Substitutions in a nanobody against a bacterial FkbM methyltransferase domain

The target was a bacterial methyltransferase FkbM domain-containing protein: MTIDAYLAGERIAATRVRFVKIDVEGFEFEVIRGMPLVLEARPLVVTEFSPVYMRRSGVDPAGFLWFFGSRGYRPYRIRHRALTRVEPRELEVSVTNENVFWKE

The starting nanobody, numbered sequentially along its chain: DVQLVESGGGSVQAGGSLRLSCAASGKTSSIIILGWFRQAPGKEREGVAAGNTRRGNTYYADSVKGRFTVSLDNAENTVYLQMNSLKPEDTALYYCAAELAYGGGGNPDSFYDYWGQGTQVTVSS

Predicted structure:
């Protein structure tokens, strides 16, 4: 069951979702594909991002970044207790696993 | 189902311009993103530009910012790509792609649900 389908079944407007954290140990792509209506409401989204793990799982890191960017999202990371914008290319070539904060 | 048909490809000298068109037909009211991808021989497919049909915002790959402009005609269900200051490295097969509000009809390894067959752009030096 997708997130959009669940909310519709509960008669909860997607616009009421303001924060989404996706912590599904490698299934992030499948989860985000199931919430296009939630994402149109522009909640803050947190995902893990690891290009190494993504490539091992058959997920293109550049495609993952494009998914958010084409929806108007920009990636951030926490530096010094604040969200700091990061360039998608820097994330794409990273060899580490980190949490990425997606917001407009 | 959505069908996407690209047109406007061709050959041009470096520094020249081309305008690509992509007409969408079928269940087009569900489209939320229309975009352009390209694939050069021996390279992976990459995003070029995209437009959100509902919010109107646009998004570009860094390599084309300032040179390419995406525009949408929602009345005609058509997305355009104006390509200016073309370079030989822009040579590729250009695909139109669509993402639907209610997805799940496309390739599970792709973020876009429907794809066109592509139109060739060749930029000679």
């Amino acid at each position: 069951m997708t997130i959009d389908a669940y909310l519709a079944g509960e008669r909860i407007a997607a616009t009421r979702v303001r924060f989404v954290k996706i912590d599904v140990e490698g299934f992030e792509f499948e989860v985000i594909r199931g919430m296009p209506l939630v994402l149109e409401a522009r909640p803050l989204v947190v995902t893990e991002f690891s290009p190494v793990y993504m490539r091992r799982s058959g997920v293109d890191p550049a495609g993952f970044l494009w998914f958010f960017g084409s929806r108007g999202y920009r990636p951030y990371r926490i530096r010094h207790r604040a969200l700091t914008r990061v360039e998608p290319r820097e994330l794409e070539v990273s060899v580490t696993n980190e949490n990425v904060f997606w917001k407009e | 189902d959505v069908q996407l048909v690209e047109s406007g490809g061709g050959s041009v000298q470096a520094g020249g311009s081309l305008r690509l068109s992509c007409a969408a037909s079928g269940k087009t009211s569900s489209i939320i993103i229309l975009g352009w991808f390209r694939q050069a021989p021996g390279k992976e497919r990459e995003g070029v530009a995209a437009g959100n049909t509902r919010r109107g915002n646009t998004y570009y790959a860094d390599s084309v910012k300032g040179r390419f402009t995406v525009s949408l005609d929602n009345a005609e269900n058509t997305v355009y790509l104006q390509m200016n200051s073309l370079k030989p490295e822009d040579t590729a097969l250009y695909y139109c792609a669509a993402e639907l509000a209610y997805g799940g009809g496309g390739n599970p390894d792709s973020f876009y649900d429907y794809w066109g067959q592509g139109t060739q752009v060749t930029v000679s030096s």

All structures and binding outcomes here are computed predictions, not laboratory measurements.

The first design made A101L in CDR3, and the predicted effect was positive. Ala101 had packed against the target's Leu37, while leucine reached Pro36 as well, probably covering that nonpolar patch better. The binder's Arg54 also gained a salt bridge to target Glu40, although Asn52 lost its hydrogen bond there. This became the baseline.

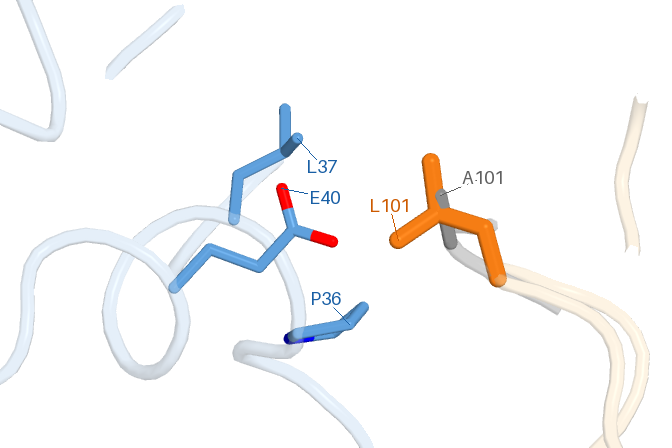
A101L beside target Pro36, Leu37 and Glu40, with the old side chain gray, the new one orange and the target blue. Throughout, dashed lines are the polar contacts of just the one model drawn; only those that persist from model to model count as bonds in the text.

L101Q+Y102K, both in CDR3, had a negative predicted effect. Leu101 and Tyr102 had rested on the target's Pro36 and Leu37, with the tyrosine also hydrogen bonding to Asp4. The variant could not be docked reliably. Polar side chains may suit this patch poorly, but neither substitution could be blamed individually.

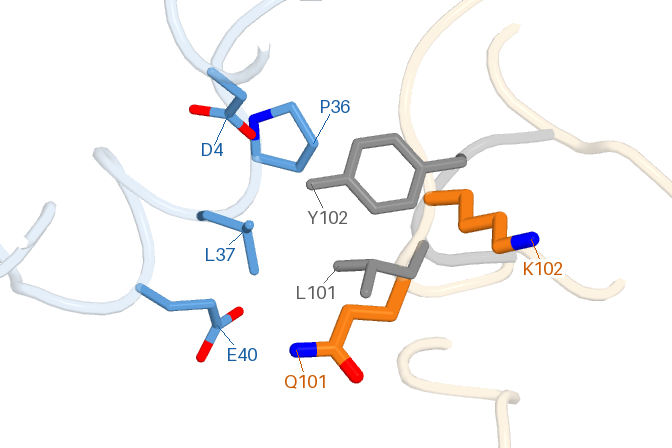
L101Q+Y102K with target Asp4, Pro36, Leu37 and Glu40.

With S110G in CDR3, the prediction was essentially unchanged. Neither serine nor glycine held a consistent contact with the target, and the binder's Pro108 lost its packing on target Phe29 and Val59 at no evident cost. Ser110 stayed.

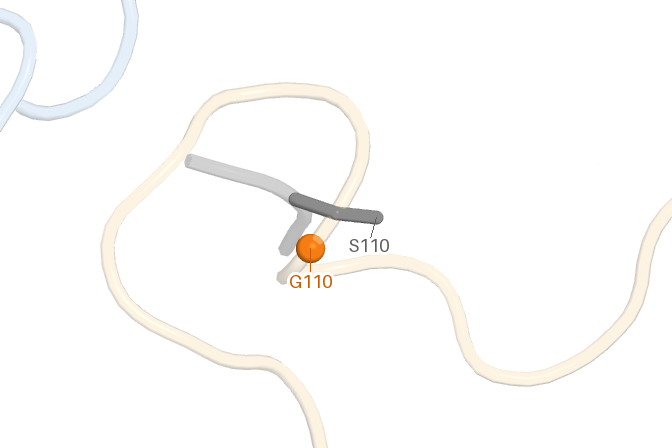
S110G, with no target residue close enough to draw.

For A50V in CDR2, the predicted effect was positive. Alanine had touched the target's Trp66, and valine kept that contact while reaching Ser70. A modestly larger hydrophobic group plausibly filled spare room beside the indole ring. Val50 joined the baseline.

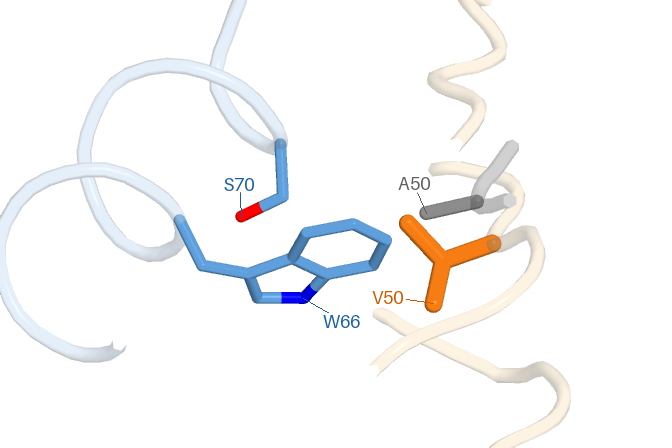
A50V with target Trp66 and Ser70.

G103R in CDR3 came out negative in the prediction and was dropped. The glycine backbone had hydrogen bonded to the target's Arg33, whereas arginine found no lasting partner, and the binder's Tyr102 lost its bond to target Asp4. Charge repulsion from Arg33 or reduced loop flexibility could explain this.

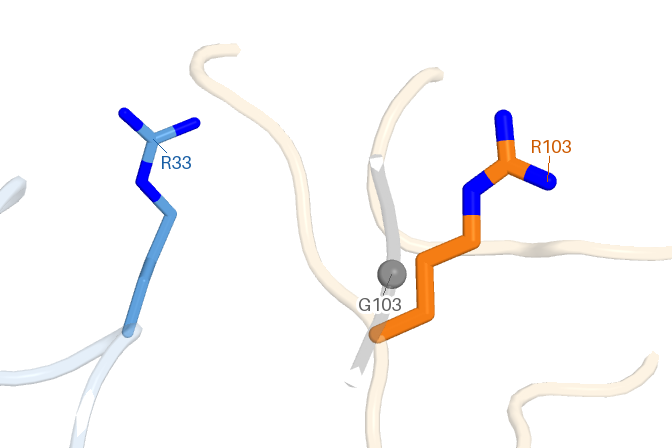
G103R with target Arg33.

R54N+G105Q, in CDR2 and CDR3 respectively, had a neutral predicted effect. Asn54 only grazed the target's Glu40, where arginine had formed a salt bridge, and Gln105 lost the glycine's backbone hydrogen bond to target Arg33. The contacts did not explain why these losses were tolerated. Neither substitution was kept.

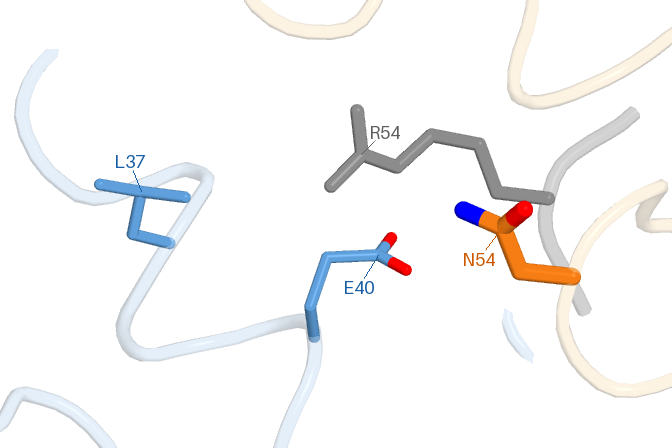
R54N with target Leu37 and Glu40.

The predicted effect of Y102K+D109N, both in CDR3, was negative. Tyr102 had hydrogen bonded to the target's Asp4 and packed on Asp4 and Pro36, but lysine engaged neither. Position 109 went from brushing target Gly58 to bonding with the Gly58 and Asp60 backbone and packing on Val59 and Asp60. Losing the aromatic ring may have outweighed those gains, and the baseline stood.

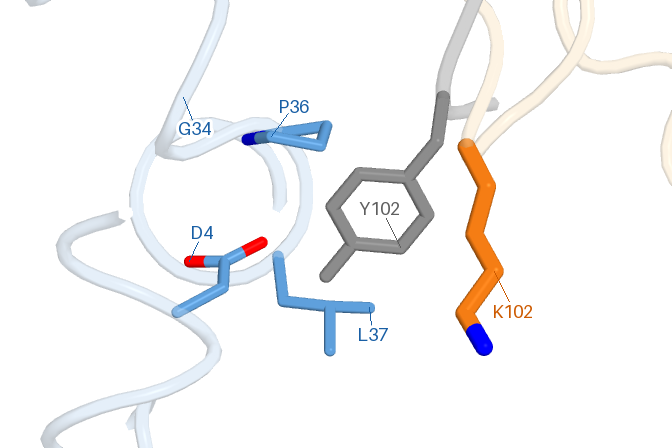
Y102K with target Asp4, Gly34, Pro36 and Leu37.

Y59K in CDR2 had a strongly negative predicted effect. Tyrosine had lain across the target's Trp66, Gly69 and Ser70, and with lysine no dependable binding pose emerged. A flexible, charged chain was probably a poor replacement for a flat ring against this helix, so Tyr59 remained.

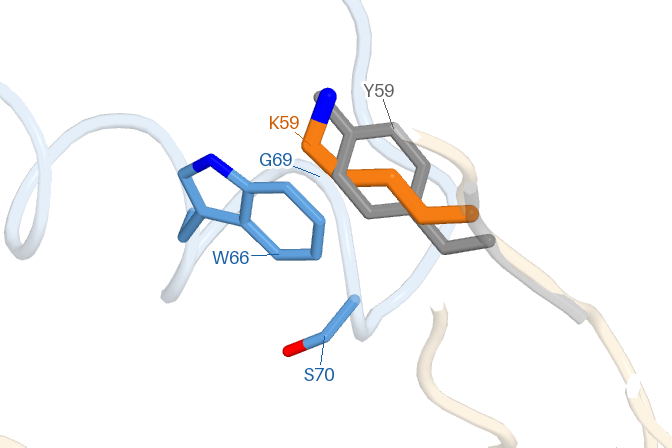
Y59K with target Trp66, Gly69 and Ser70.

Y112T in CDR3 made no real difference to the prediction. Threonine gave up the tyrosine's hydrogen bond and packing with the target's Trp66, and the binder's Ile33 came off target Arg71. Tyr112 was retained, although its contacts appeared more dispensable than those of Tyr59.

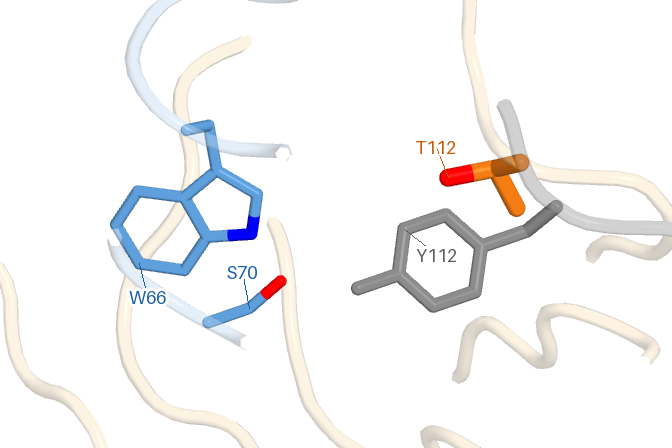
Y112T with target Trp66 and Ser70.

I33H+G106S, in CDR1 and CDR3, gave a positive predicted effect. Histidine packed on the target's Arg71 as isoleucine had, and position 106 had no stable contact before or after. The binder's Asp109 gained a backbone hydrogen bond with target Gly58, while Val50 and Asn57 lost contacts with target Ser70. These shifts offered no clear explanation, and both substitutions entered the baseline together.

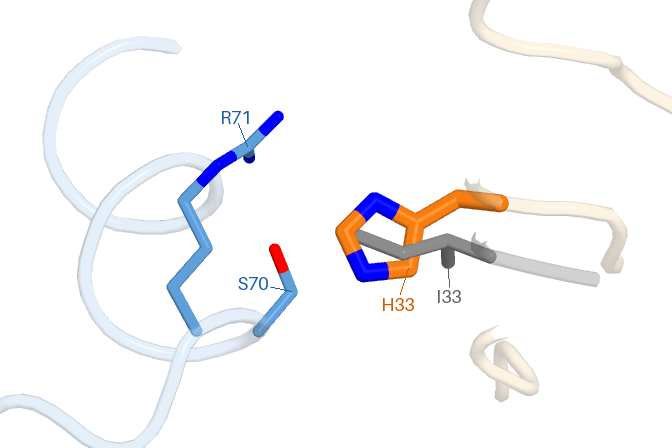
I33H with target Ser70 and Arg71.

For R54H+Y102D, in CDR2 and CDR3, the predicted effect was strongly negative. His54 lost the salt bridge to the target's Glu40, and Asp102 lost the tyrosine's hold on target Asp4 and Pro36. Since that bridge had been lost harmlessly before, the likelier cause was replacing the ring with a negative charge near Asp4, though the pair was not separated. Both were discarded.

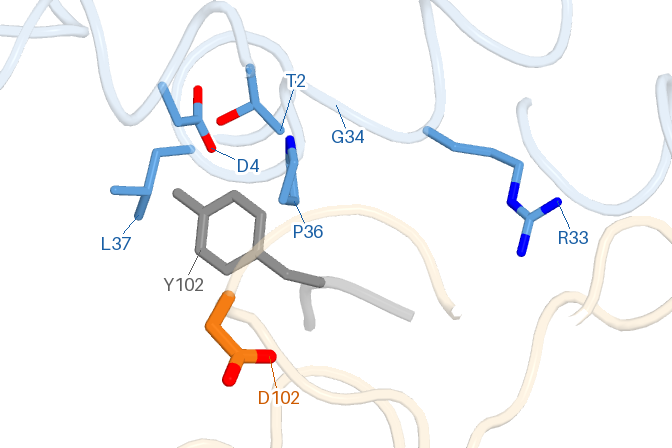
Y102D with target Thr2, Asp4, Arg33, Gly34, Pro36 and Leu37.

I32Y+N57L, in CDR1 and CDR2, was positive in its predicted effect. Ile32 had only skimmed the target's Glu40 and Arg71, whereas tyrosine packed on both and hydrogen bonded to Glu40. Asn57 had been at the edge of target Ser70, and leucine instead packed on Arg71.

Nearby, the binder's His33 gained a hydrogen bond to the target's Ser70 backbone, and Arg55 moved its backbone bond from target Glu40 to Arg71 and added a salt bridge to Glu104. Closer enclosure of Arg71, whose long side chain accepts nonpolar packing, may have helped. The pair was carried forward.

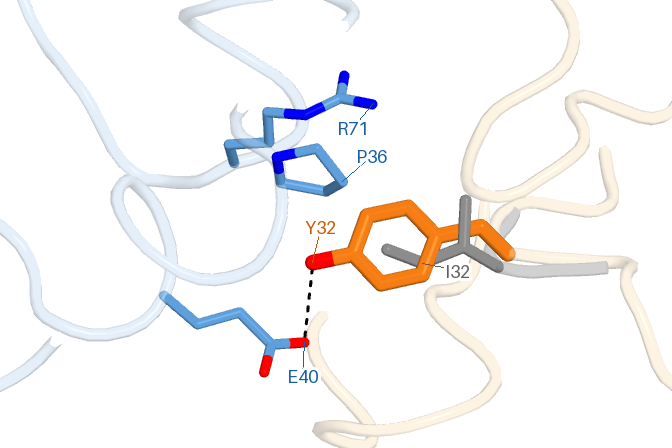
I32Y with target Pro36, Glu40 and Arg71.

Reverting CDR3 with L101A produced a negative predicted effect. Alanine still touched the target's Pro36, but the binder's Arg54 lost its salt bridge to target Glu40, and Arg55 lost its Glu40 packing and Arg71 backbone bond. Leucine's bulk may have helped seat the neighbouring loop, consistent with the first design, and it stayed.

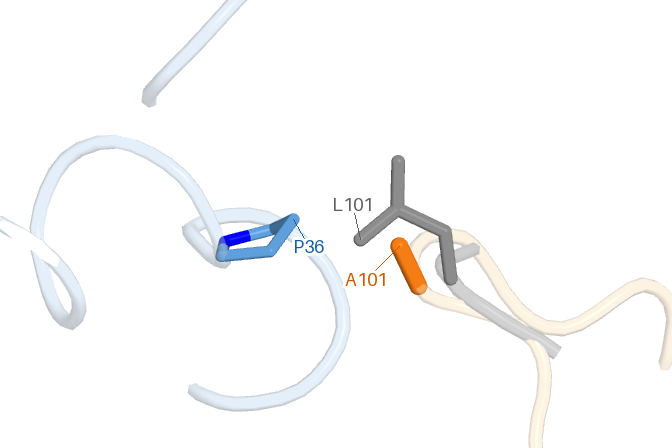
L101A with target Pro36.

V50W in CDR2 had a large negative predicted effect and was rejected. Valine had packed on the target's Trp66, while the tryptophan variant had no convincing pose. The space that favored valine over alanine was probably too small for an indole.

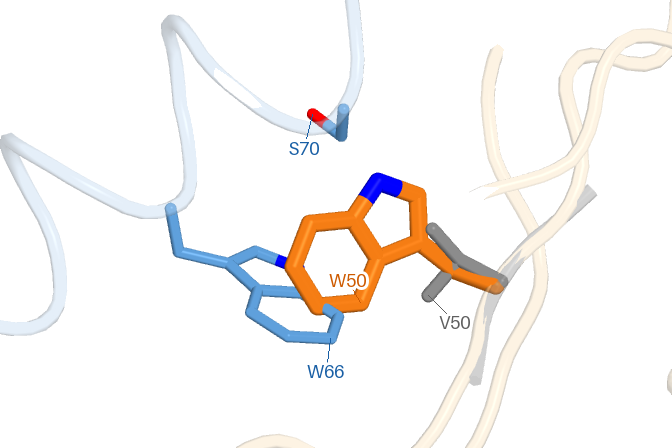
V50W laid onto the earlier design's pose, with target Trp66 and Ser70.

With L57F+Y102D, in CDR2 and CDR3, the predicted effect was negative. Phe57 packed on the target's Ser70 and Gly72 instead of Arg71, and the binder's Arg55 lost its bond to the Arg71 backbone. Asp102 again made none of the tyrosine's contacts with target Asp4 and Pro36. Either substitution could have been responsible, and neither was adopted.

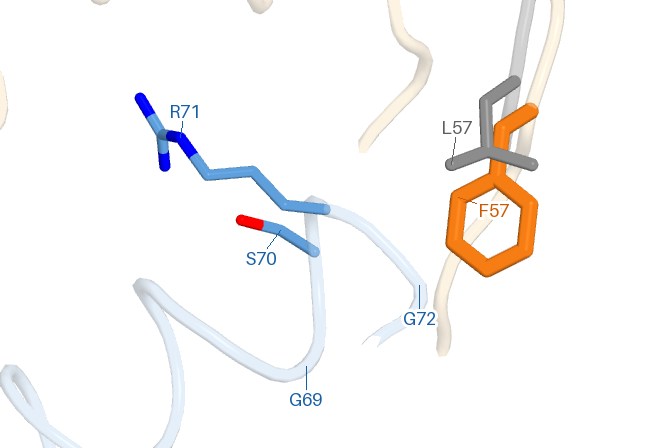
L57F with target Gly69, Ser70, Arg71 and Gly72.

The prediction for H33T in CDR1 was negative. Histidine had packed on the target's Ser70 and Arg71 and hydrogen bonded to the Ser70 backbone, while threonine scarcely reached Arg71. It was probably too short to do the same job, so His33 was kept.

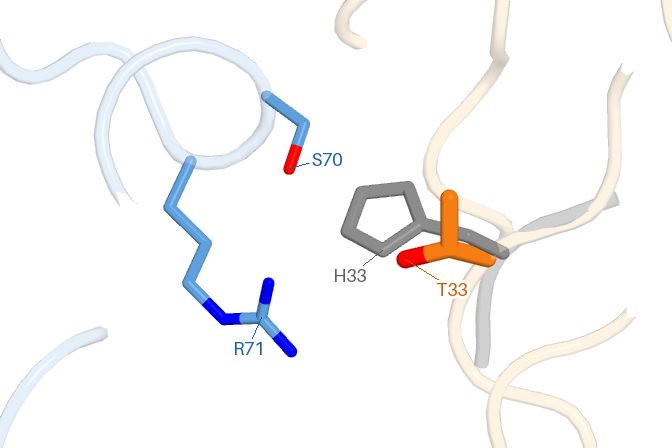
H33T with target Ser70 and Arg71.

D109N alone, in CDR3, had a negligible predicted effect and was not kept. Aspartate had lightly touched the target's Gly58 and Asp60, and asparagine packed on Gly58 and Val59, while the binder's Phe111 lost contact with target Asp60. Although the baseline had changed, this pointed to Y102K as the costly half of Y102K+D109N.

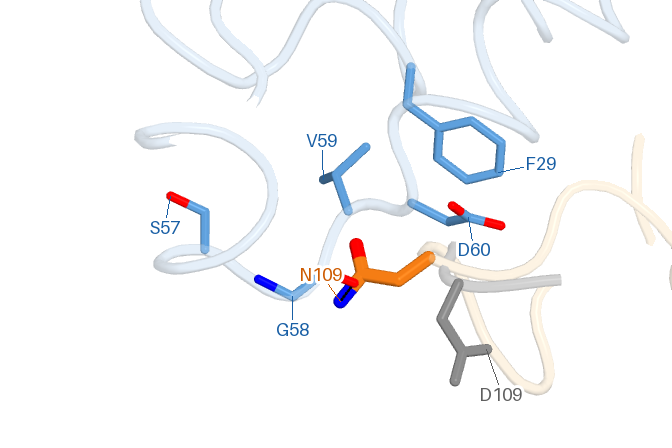
D109N with target Phe29, Ser57, Gly58, Val59 and Asp60.

The best design overall carried I32Y+I33H+A50V+N57L+A101L+G106S. It was predicted to bind far better than the starting nanobody, with a confidently modelled interface.

Its sequence was: DVQLVESGGGSVQAGGSLRLSCAASGKTSSIYHLGWFRQAPGKEREGVAVGNTRRGLTYYADSVKGRFTVSLDNAENTVYLQMNSLKPEDTALYYCAAELLYGGGSNPDSFYDYWGQGTQVTVSS

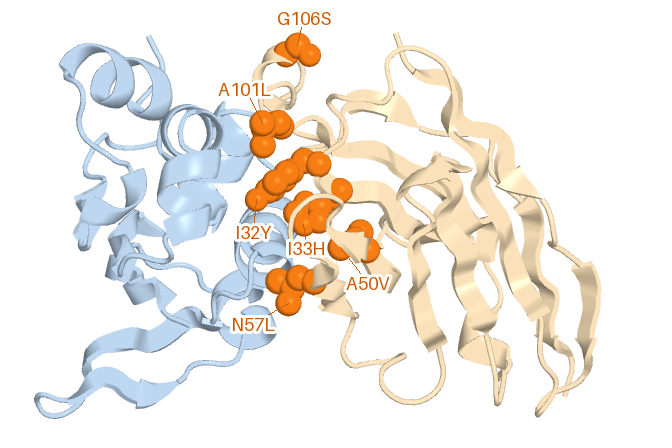
The final complex, with the target pale blue, the binder pale orange and side chains that differ from the start as orange spheres.

The predictions favored nonpolar cover for the target's Trp66 helix, with an aromatic ring at binder position 59 and a small branched residue at 50. The binder's Phe37 also packed on Trp66, and Phe111 sat among target Phe29, Phe64 and Phe67, although neither was varied. At the target's Pro36 and Asp4, the preferred binder residues were Leu101 and Tyr102, combining hydrophobic bulk with a hydroxyl for hydrogen bonding.

Around the target's Glu40, Ser70 and Arg71, the predictions favored rings able to pack and hydrogen bond, namely the binder's His33 and Tyr32, the latter tested only together with Leu57. Binder Glu99 and Arg55 supplied salt bridges to target Arg71 and Glu104, also untested by substitution. Binder positions 109, 110 and 112 tolerated the changes tried. The things to avoid in the binder, by these predictions, were lysine at 59, a charge in place of Tyr102, arginine at 103, a very large residue at 50, and shorter side chains at 33 or 101.